Side-chain substitutions in a minibinder against an LprI-like protein

The target was a lysozyme inhibitor LprI-like N-terminal domain-containing protein from Gammaproteobacteria: MAPRALLLFTIFVSISVNAEEASGIDCTKAFSTPDVEQCIAIELDKTETSLNQAYQGLVKQLTQADTAQDNYTEYRKKLLIAQRAWIKFREADCDTQYAMHKSGTIRNSIYLSCKKERAEQRIKELNNYAPY

The starting design was a minibinder of 93 residues: SERELLRAAIDAVVEFVEAVYDGVEVERGDDEAVFRDDGFRVRVAVRRADAELQFRISDFEEDDLFEVEQLIRIFMRGVRASLAERRERLRRQ

Here is the predicted structure of the unmutated complex.
Amino acid sequence: MAPRALLLFTIFVSISVNAEEASGIDCTKAFSTPDVEQCIAIELDKTETSLNQAYQGLVKQLTQADTAQDNYTEYRKKLLIAQRAWIKFREADCDTQYAMHKSGTIRNSIYLSCKKERAEQRIKELNNYAPY
Amino acid sequence: SERELLRAAIDAVVEFVEAVYDGVEVERGDDEAVFRDDGFRVRVAVRRADAELQFRISDFEEDDLFEVEQLIRIFMRGVRASLAERRERLRRQ
């Protein structure tokens, strides 16, 4: 019955008031290596947004009172563990692909594409978790 | 003005968070917003220090750290886009 200590976290982030828009590149016209990398980063960011939506949607679906048949509290806990493990897997896998191409001019694009493709696959997996 | 700048930054944060989290509850002020969902709470506050906007993201539990980090990436890109659009709009006036 002891109350759990609530650990609350704080993160600080800063941005220059005069920061230029990172997504100002016309991706229908991207042809240099830096422009292609930027366009992949933009698509990765959109995919990361969709990934968070898929994950949060599943968490919300599992946010229900436990019943005799379904321990939703345990399901949410298992899902969090699975998602954290998936993140570690993606970072290690994409780091491997980057390392294998580190001397090439396209190595950053390979890394970013790897992360995006893994996220797209994870979205599909998370959508398949949805039980009846 | 500084107040308008802070308000615009918070509006961008809210816009992008709502685009990601369908059905999230939002309490919005001039320089902060609090987001709530059944399993989740986070506060975003902004202030200006010299030429920078400083964001404090707080009041979330350790178990939510991954979600909050992803959320920050999303809305900070939105803030950057909003700042660029604001500068362009002011230049046309």
């Amino acid at each position: 019955m002891a109350p759990r200590a609530l650990l609350l976290f704080t993160i600080f982030v800063s941005i220059s008031v005069n920061a230029e828009e990172a997504s100002g590149i016309d991706c229908t016209k991207a042809f240099s290596t830096p422009d292609v990398e930027q366009c992949i980063a933009i698509e990765l960011d959109k995919t990361e947004t969709s990934l968070n939506q898929a994950y949060q949607g599943l968490v919300k679906q599992l946010t229900q009172a436990d019943t005799a048949q379904d321990n939703y509290t345990e399901y949410r806990k298992k899902l969090l563990i699975a998602q954290r493990a998936w993140i570690k897997f993606r970072e290690a896998d994409c780091d491997t692909q980057y390392a294998m191409h580190k001397s090439g001019t396209i190595r950053n694009s390979i890394y970013l594409s790897c992360k995006k493709e893994r996220a797209e696959q994870r979205i599909k997996e998370l959508n398949n978790y949805a039980p009846y | 003005s500084e107040r308008e700048l802070l308000r615009a930054a918070i509006d961008a944060v809210v816009e992008f968070v709502e685009a990601v989290y369908d059905g999230v509850e939002v309490e919005r002020g001039d320089d902060e917003a609090v987001f709530r969902d059944d399993g989740f709470r986070v506060r975003v506050a902004v202030r200006r220090a010299d030429a920078e906007l400083q964001f404090r993201i707080s009041d979330f539990e350790e178990d939510d750290l991954f979600e909050v980090e992803q959320l920050i990436r999303i809305f900070m890109r939105g803030v950057r886009a909003s700042l660029a659009e604001r500068r362009e709009r002011l230049r046309r006036q």

All structures and changes in binding described here were computed, and none was observed experimentally.

The site had two parts. An extended stretch of the target, from Phe9 to Val17, paired through backbone hydrogen bonds with the binder's fourth strand and presented alternating nonpolar side chains. A helical surface of the target, including Asn52, Gln56, Lys60, Arg84 and Ile87, met the binder's helices and loops. Each design was made from, and compared with, the best so far, called the current lead.

The first design changed Asp38 to Glu in a loop and Phe66 to Trp in the second helix, and predicted binding was improved. Asp38 had rested against target Thr63, whereas the longer Glu formed a salt bridge with target Arg76. Phe66 had lain against target Gln83 and Ile87. Trp covered target Leu51, Asn52, Tyr55 and Ile87 and hydrogen-bonded to Glu48, as an indole can and a phenyl ring cannot. Either substitution could have outweighed the contacts lost elsewhere, and both were carried forward.

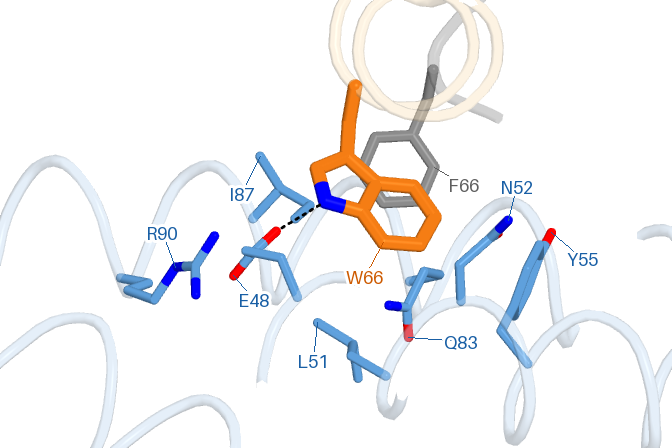
Phe66 to Trp, with the old side chain gray, the new one orange, and target residues including Glu48, Leu51, Tyr55 and Ile87 blue. Here and below, any dashes link polar atoms that lie close in one sampled model; only those that persist from model to model count as bonds in the text.

Changing Asp22 to Gln in a loop and Arg77 to Leu in the second helix was predicted to destabilize the complex greatly. Asp22 had formed a salt bridge with target Lys60, while Arg77 only grazed target Thr49. Losing the charge pair may have mattered, but the model could not place this binder reliably.

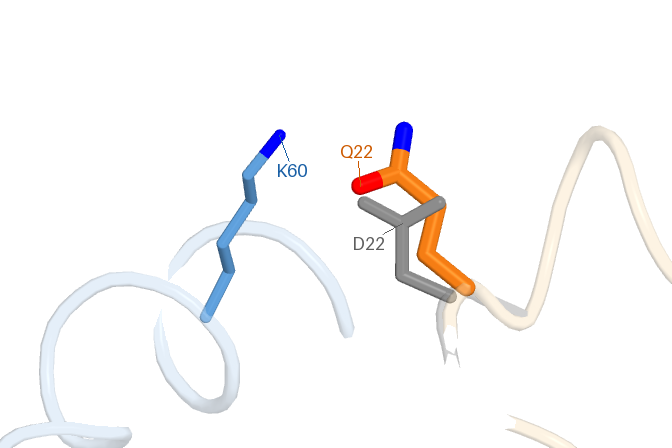
Asp22 to Gln, overlaid on the earlier pose beside target Lys60.

Asp37 to His, alone in the second strand, made the design much less likely to bind, by the model. Asp37 had no consistent partner on the target and the variant had no dependable binding mode, so contacts did not explain the loss.

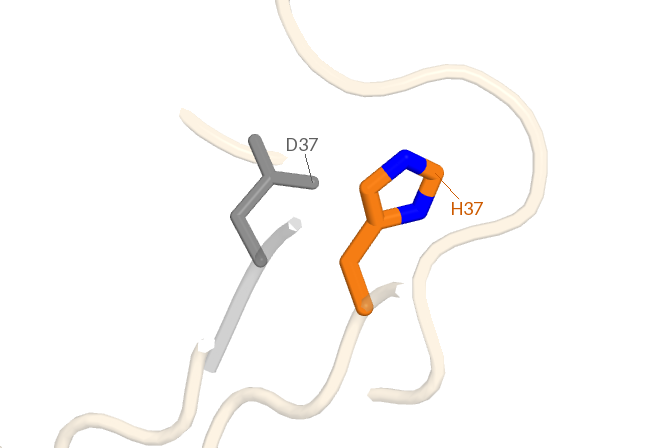
Asp37 to His, with no target residue near enough to draw.

With Glu38 returned to Asp and Glu62 changed to Arg in the second helix, predicted binding was sharply reduced. Glu38 had paired with target Arg76, and Glu62 had lain against target Phe9. Either the shorter acid or the reversed charge could have been responsible, and the new arrangement was too uncertain to interpret.

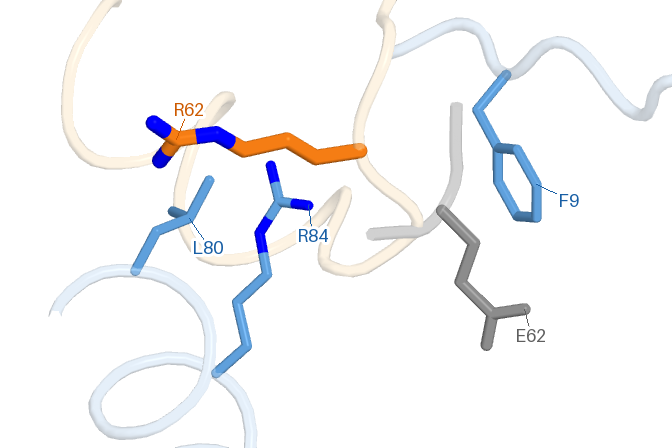
Glu62 to Arg, overlaid on the earlier pose with target Phe9, Leu80 and Arg84.

Ile74 to Thr, in the second helix, was predicted to stabilize the complex. Both side chains merely brushed target Asn52, but binder Trp66 gained contact with target Gln83. A smaller, polar residue may have suited this polar margin or let the helix settle differently. This design became the current lead.

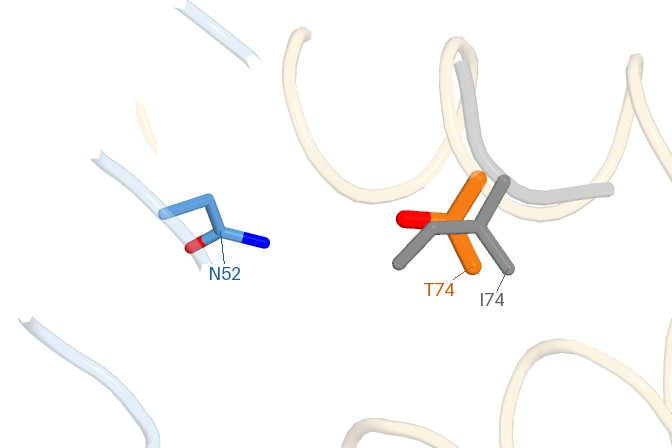
Ile74 to Thr beside target Asn52.

The next design combined Asp22 to Phe with Arg48 to Lys in the third strand, and predicted binding was greatly reduced. Phe22 kept the contact with target Lys60 and added Thr63. Lys48 gave up a faint contact with target Val17, and binder Trp66 drew away from target Gln83. These modest differences did not readily account for so large a loss.

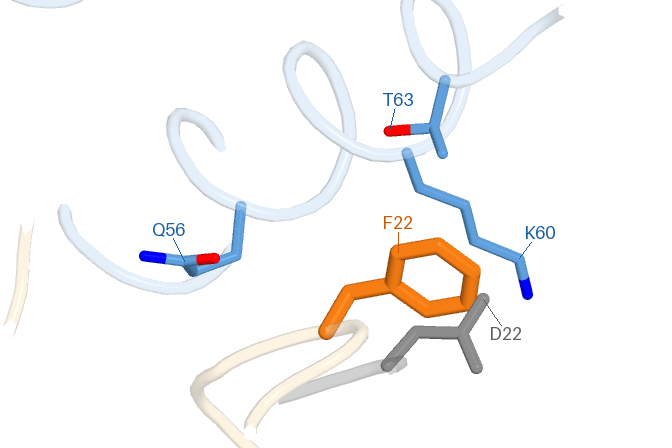
Asp22 to Phe with target Gln56, Lys60 and Thr63.

By the model, Gln70 to Tyr in the second helix made binding far less likely. Gln70 had hydrogen-bonded to target Glu48 and rested on Asn52, whereas Tyr lay against target Ile87. Binder Tyr21 also lost its hold on target Asn52 and Gln56, as did binder Asp22 on target Lys60. The bulky ring apparently could not replace the amide without shifting the binder across the helical surface.

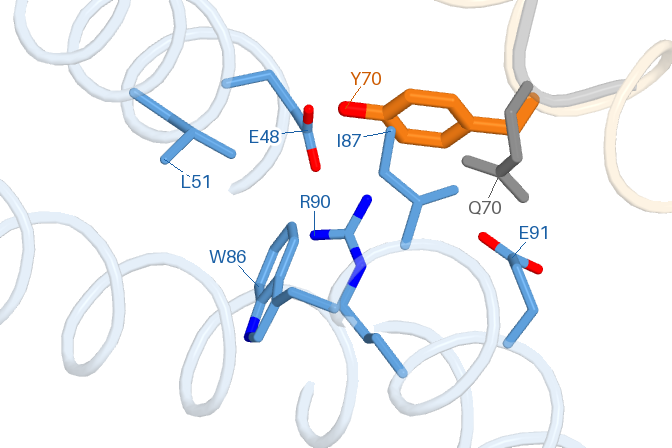
Gln70 to Tyr, with the old binder overlaid on the new pose near target Glu48, Trp86, Ile87 and Arg90.

Tyr21 to Glu, Asp22 to Asn, Ile57 to Val and Leu65 to Phe were together predicted to destabilize the complex severely. In the loop, Glu21 lacked the tyrosine's hydrogen bond to target Asn52 and scarcely reached Gln56, while Asn22 no longer lay against target Lys60. In the fourth strand, Val57 kept its backbone pairing with target Ile11 but lost the side-chain packing. Phe65, in the second helix, fitted more closely against that Ile11, evidently without making up for the rest.

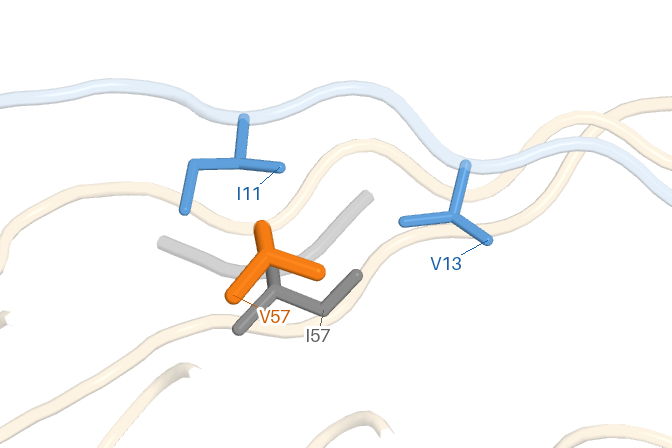
Ile57 to Val opposite target Ile11 and Val13.

When Phe60 was changed to Glu in the fourth strand and Trp66 to Asn, predicted binding was much reduced. Phe60 had covered target Phe9, Thr10 and Ile11, and Trp66 the patch around target Leu51, Tyr55 and Ile87. No well-defined complex emerged. Smaller polar groups probably removed nonpolar packing from both parts of the site at once.

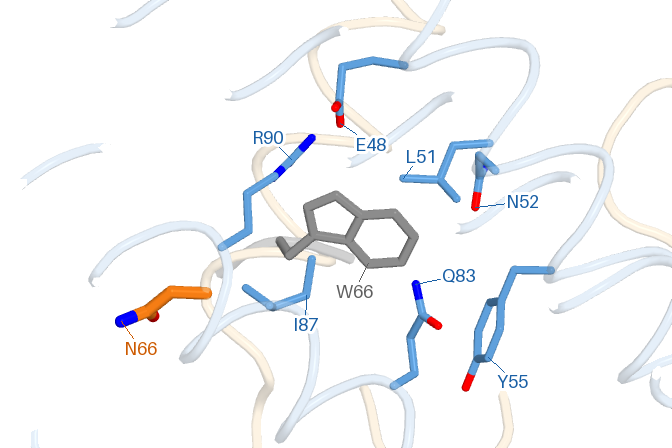
Trp66 to Asn, overlaid on the earlier pose with target Glu48, Leu51, Tyr55 and Ile87.

A design carrying Asp22 to Phe, Asp37 to His, Ala51 to Asp and Ile72 to Val was more likely to bind, by the model. Phe22 again spanned target Lys60 and Thr63, and His37 lightly touched target Gln56 and Val59. Asp51, in a loop, preserved the backbone hydrogen bond with target Val17. In the second helix, Val72 only skimmed target Ile11 and Val13, where Ile72 had fitted against Ile11.

All four entered the current lead, although Phe22 and His37 had each appeared in a design that fared badly. The effect of His37, at least, seemed to depend on the surrounding sequence, and no single substitution could be credited with the gain.

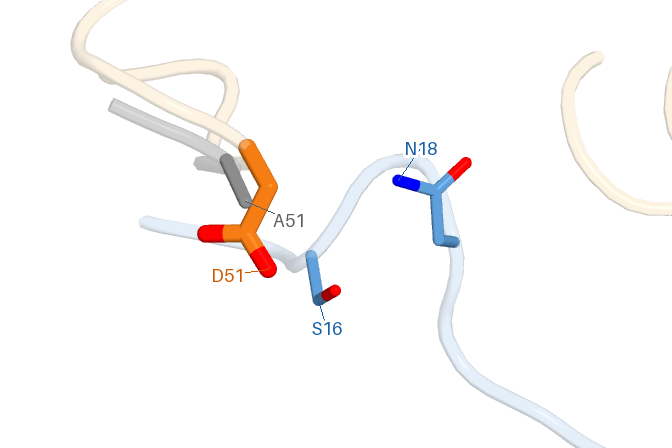
Ala51 to Asp near target Ser16 and Asn18.

Phe22 to Glu alone greatly reduced predicted binding. The ring that had rested on target Lys60 and Thr63 was gone, and the binder's position became uncertain. A possible charge pair with the lysine was apparently no substitute for that packing. Earlier leads had carried Asp here, however, so the result did not imply a general intolerance of acids.

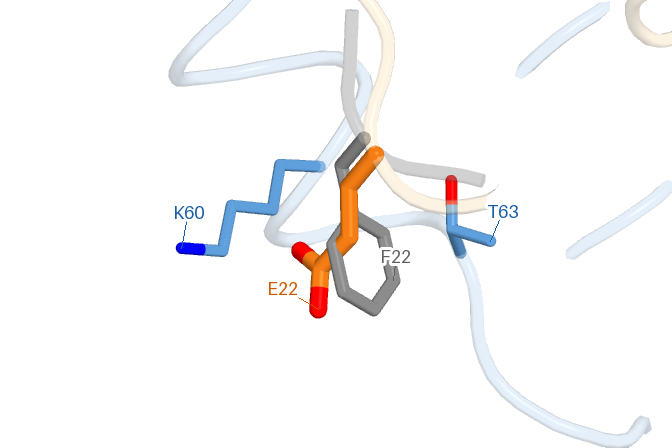
Phe22 to Glu, overlaid on the earlier pose with target Lys60 and Thr63.

Glu61 to Asn, in the loop after the fourth strand, left predicted binding essentially unchanged. Both residues made only glancing contacts around target Leu7 and Leu8, suggesting that the charge contributed little. Binder Glu38 gained contact with target Val59, but the substitution was not kept.

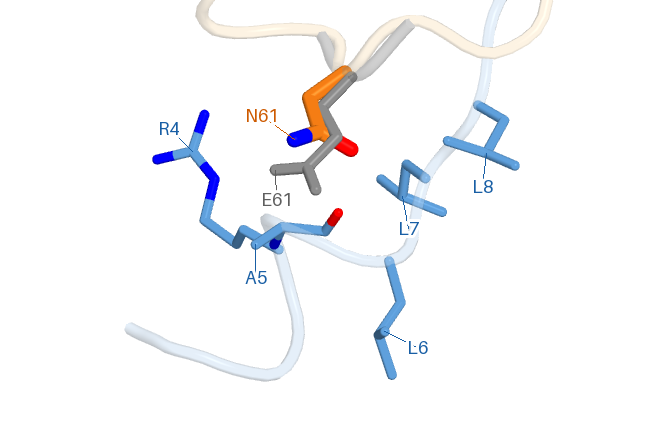
Glu61 to Asn alongside target Arg4 through Leu8.

Two substitutions in the fourth strand, Leu53 to His and Phe60 to Tyr, were predicted to destabilize the complex strongly. His53 retained its backbone pairing with target Ile15, but neither it nor binder Leu5 now packed against target Val17. Tyr60 still covered target Phe9 and Ile11, although a different hydrogen bond to the Phe9 backbone replaced the main-chain pairing. Added polarity beside this nonpolar strand was a plausible cause, with the share of each substitution unknown.

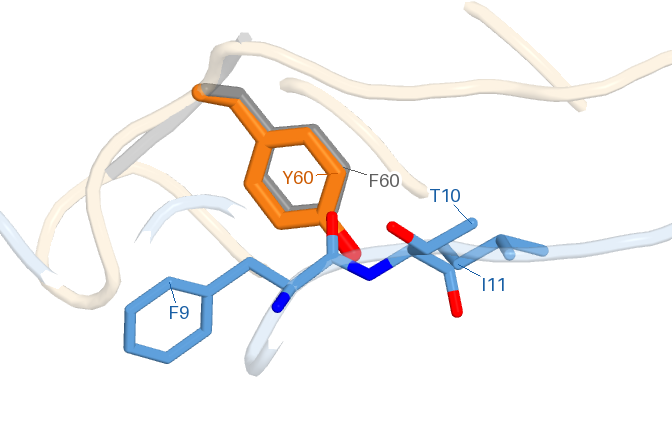
Phe60 to Tyr with target Phe9, Thr10 and Ile11.

Phe22 to Leu with Phe60 to Asn gave a design far less likely to bind, according to the model. It lacked both the ring against target Lys60 and Thr63 and the ring against target Phe9 and Ile11, and could not be positioned with confidence. Leu preserved nonpolar character and Asn did not, but their effects could not be separated.

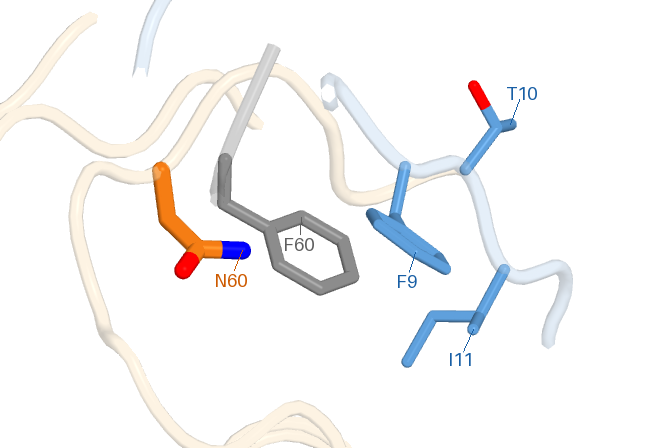
Phe60 to Asn, overlaid on the earlier pose with target Phe9, Thr10 and Ile11.

Another design changed Val20 to Ala in the first helix, His37 to Tyr, Glu38 to Asp and Met76 to Ser in the second helix. Its predicted binding was reduced. Tyr37 remained marginal at target Gln56, and Asp38 kept the salt bridge with target Arg76 but not the accompanying packing. Ala20 barely reached target Gln56, and Ser76 barely reached target Val13 and Ile15, where their predecessors had fitted closely. The shorter side chains probably left gaps that new contacts from neighboring binder residues did not fully repair.

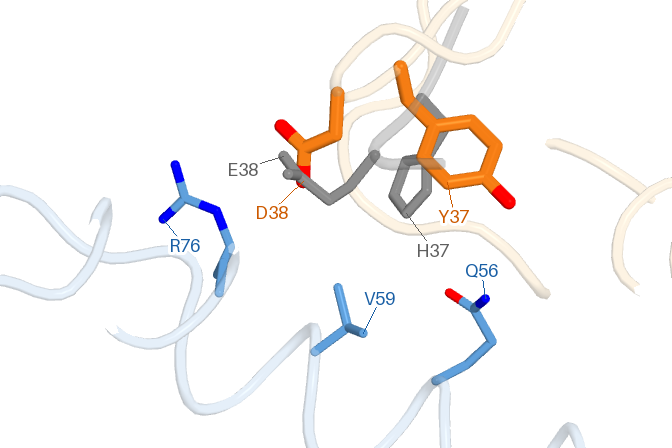
Glu38 to Asp and His37 to Tyr with target Gln56, Val59 and Arg76.

Leu53 to Met, Phe60 to Met, Glu67 to Pro and Arg77 to Pro together brought a large reduction in predicted binding. The first two altered side chains that had met target Val17, Phe9 and Ile11, and the third removed a salt bridge with target Arg84. Both prolines fell in the second helix, where their lack of a backbone NH could disturb the fold. Without a trustworthy model of the complex, that remained an inference.

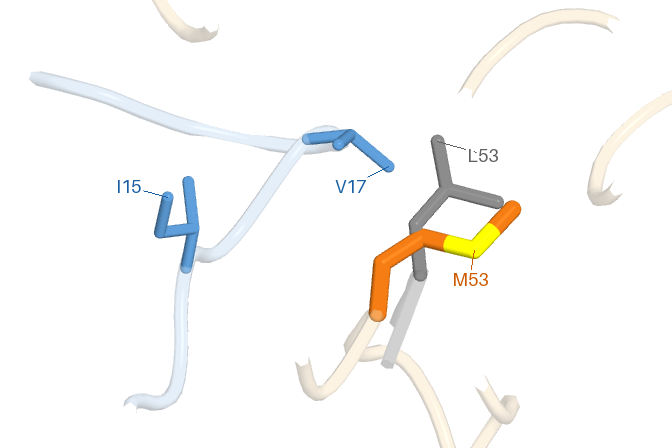
Leu53 to Met, overlaid on the earlier pose with target Ile15 and Val17.

Asp64 to Glu and Ser82 to Ala, both in the second helix, were predicted to stabilize the complex, and both were kept. Asp64 had formed a salt bridge with target Arg84. Glu64 only brushed that arginine, and binder Asp63 took over the pairing. Position 82 had no persistent target contact before or after. Both new residues favor helices more than those they replaced, so the benefit may have come partly from the binder's own structure.

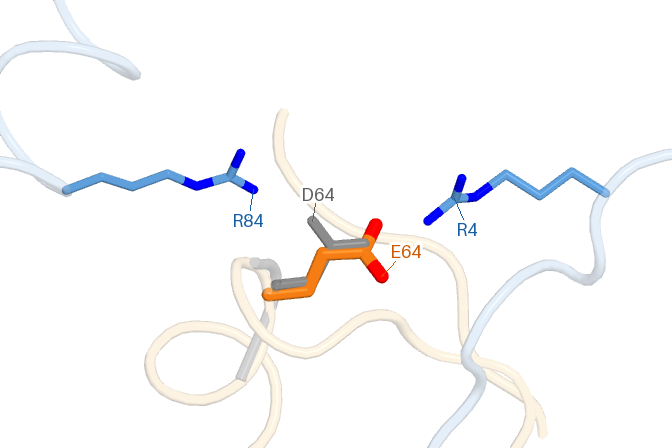
Asp64 to Glu with target Arg4 and Arg84.

This last design was the best overall, with predicted binding much improved over the start. It carried Phe22, His37, Glu38, Asp51, Glu64, Trp66, Val72, Thr74 and Ala82, and its interface was modelled with confidence.

Its sequence was: SERELLRAAIDAVVEFVEAVYFGVEVERGDDEAVFRHEGFRVRVAVRRADDELQFRISDFEEDELWEVEQLVRTFMRGVRAALAERRERLRRQ

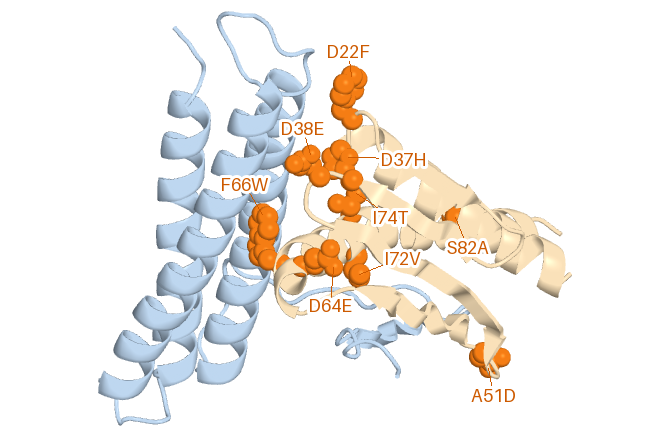
The whole final complex, with the target pale blue, the binder pale orange and side chains that differ from the start as orange spheres.

Along the target's strand, the predictions favored backbone pairing from binder positions 51 to 60, supported by nonpolar side chains: Leu53 against target Val17, Ile57 against Ile11 and Val13, Phe60 against Phe9 and Ile11, and Met76 against Val13 and Ile15. Designs that made these smaller or more polar fared worse, though always with other substitutions present.

On the target's helices, the predictions favored a large aromatic hydrogen-bond donor at binder position 66 and an amide at 70, both engaging target Glu48, with the small, polar Thr at 74. Binder Tyr21 and Phe22 supplied rings against target Asn52, Gln56, Lys60 and Thr63. Acids matched the target's arginines, with binder Glu38 at Arg76 and binder Asp63 and Glu67 at Arg84. The clearest interface substitutions to avoid were Gln70 to Tyr and Phe22 to Glu, while combined substitutions also cautioned against a positive charge at 62 and prolines in the second helix.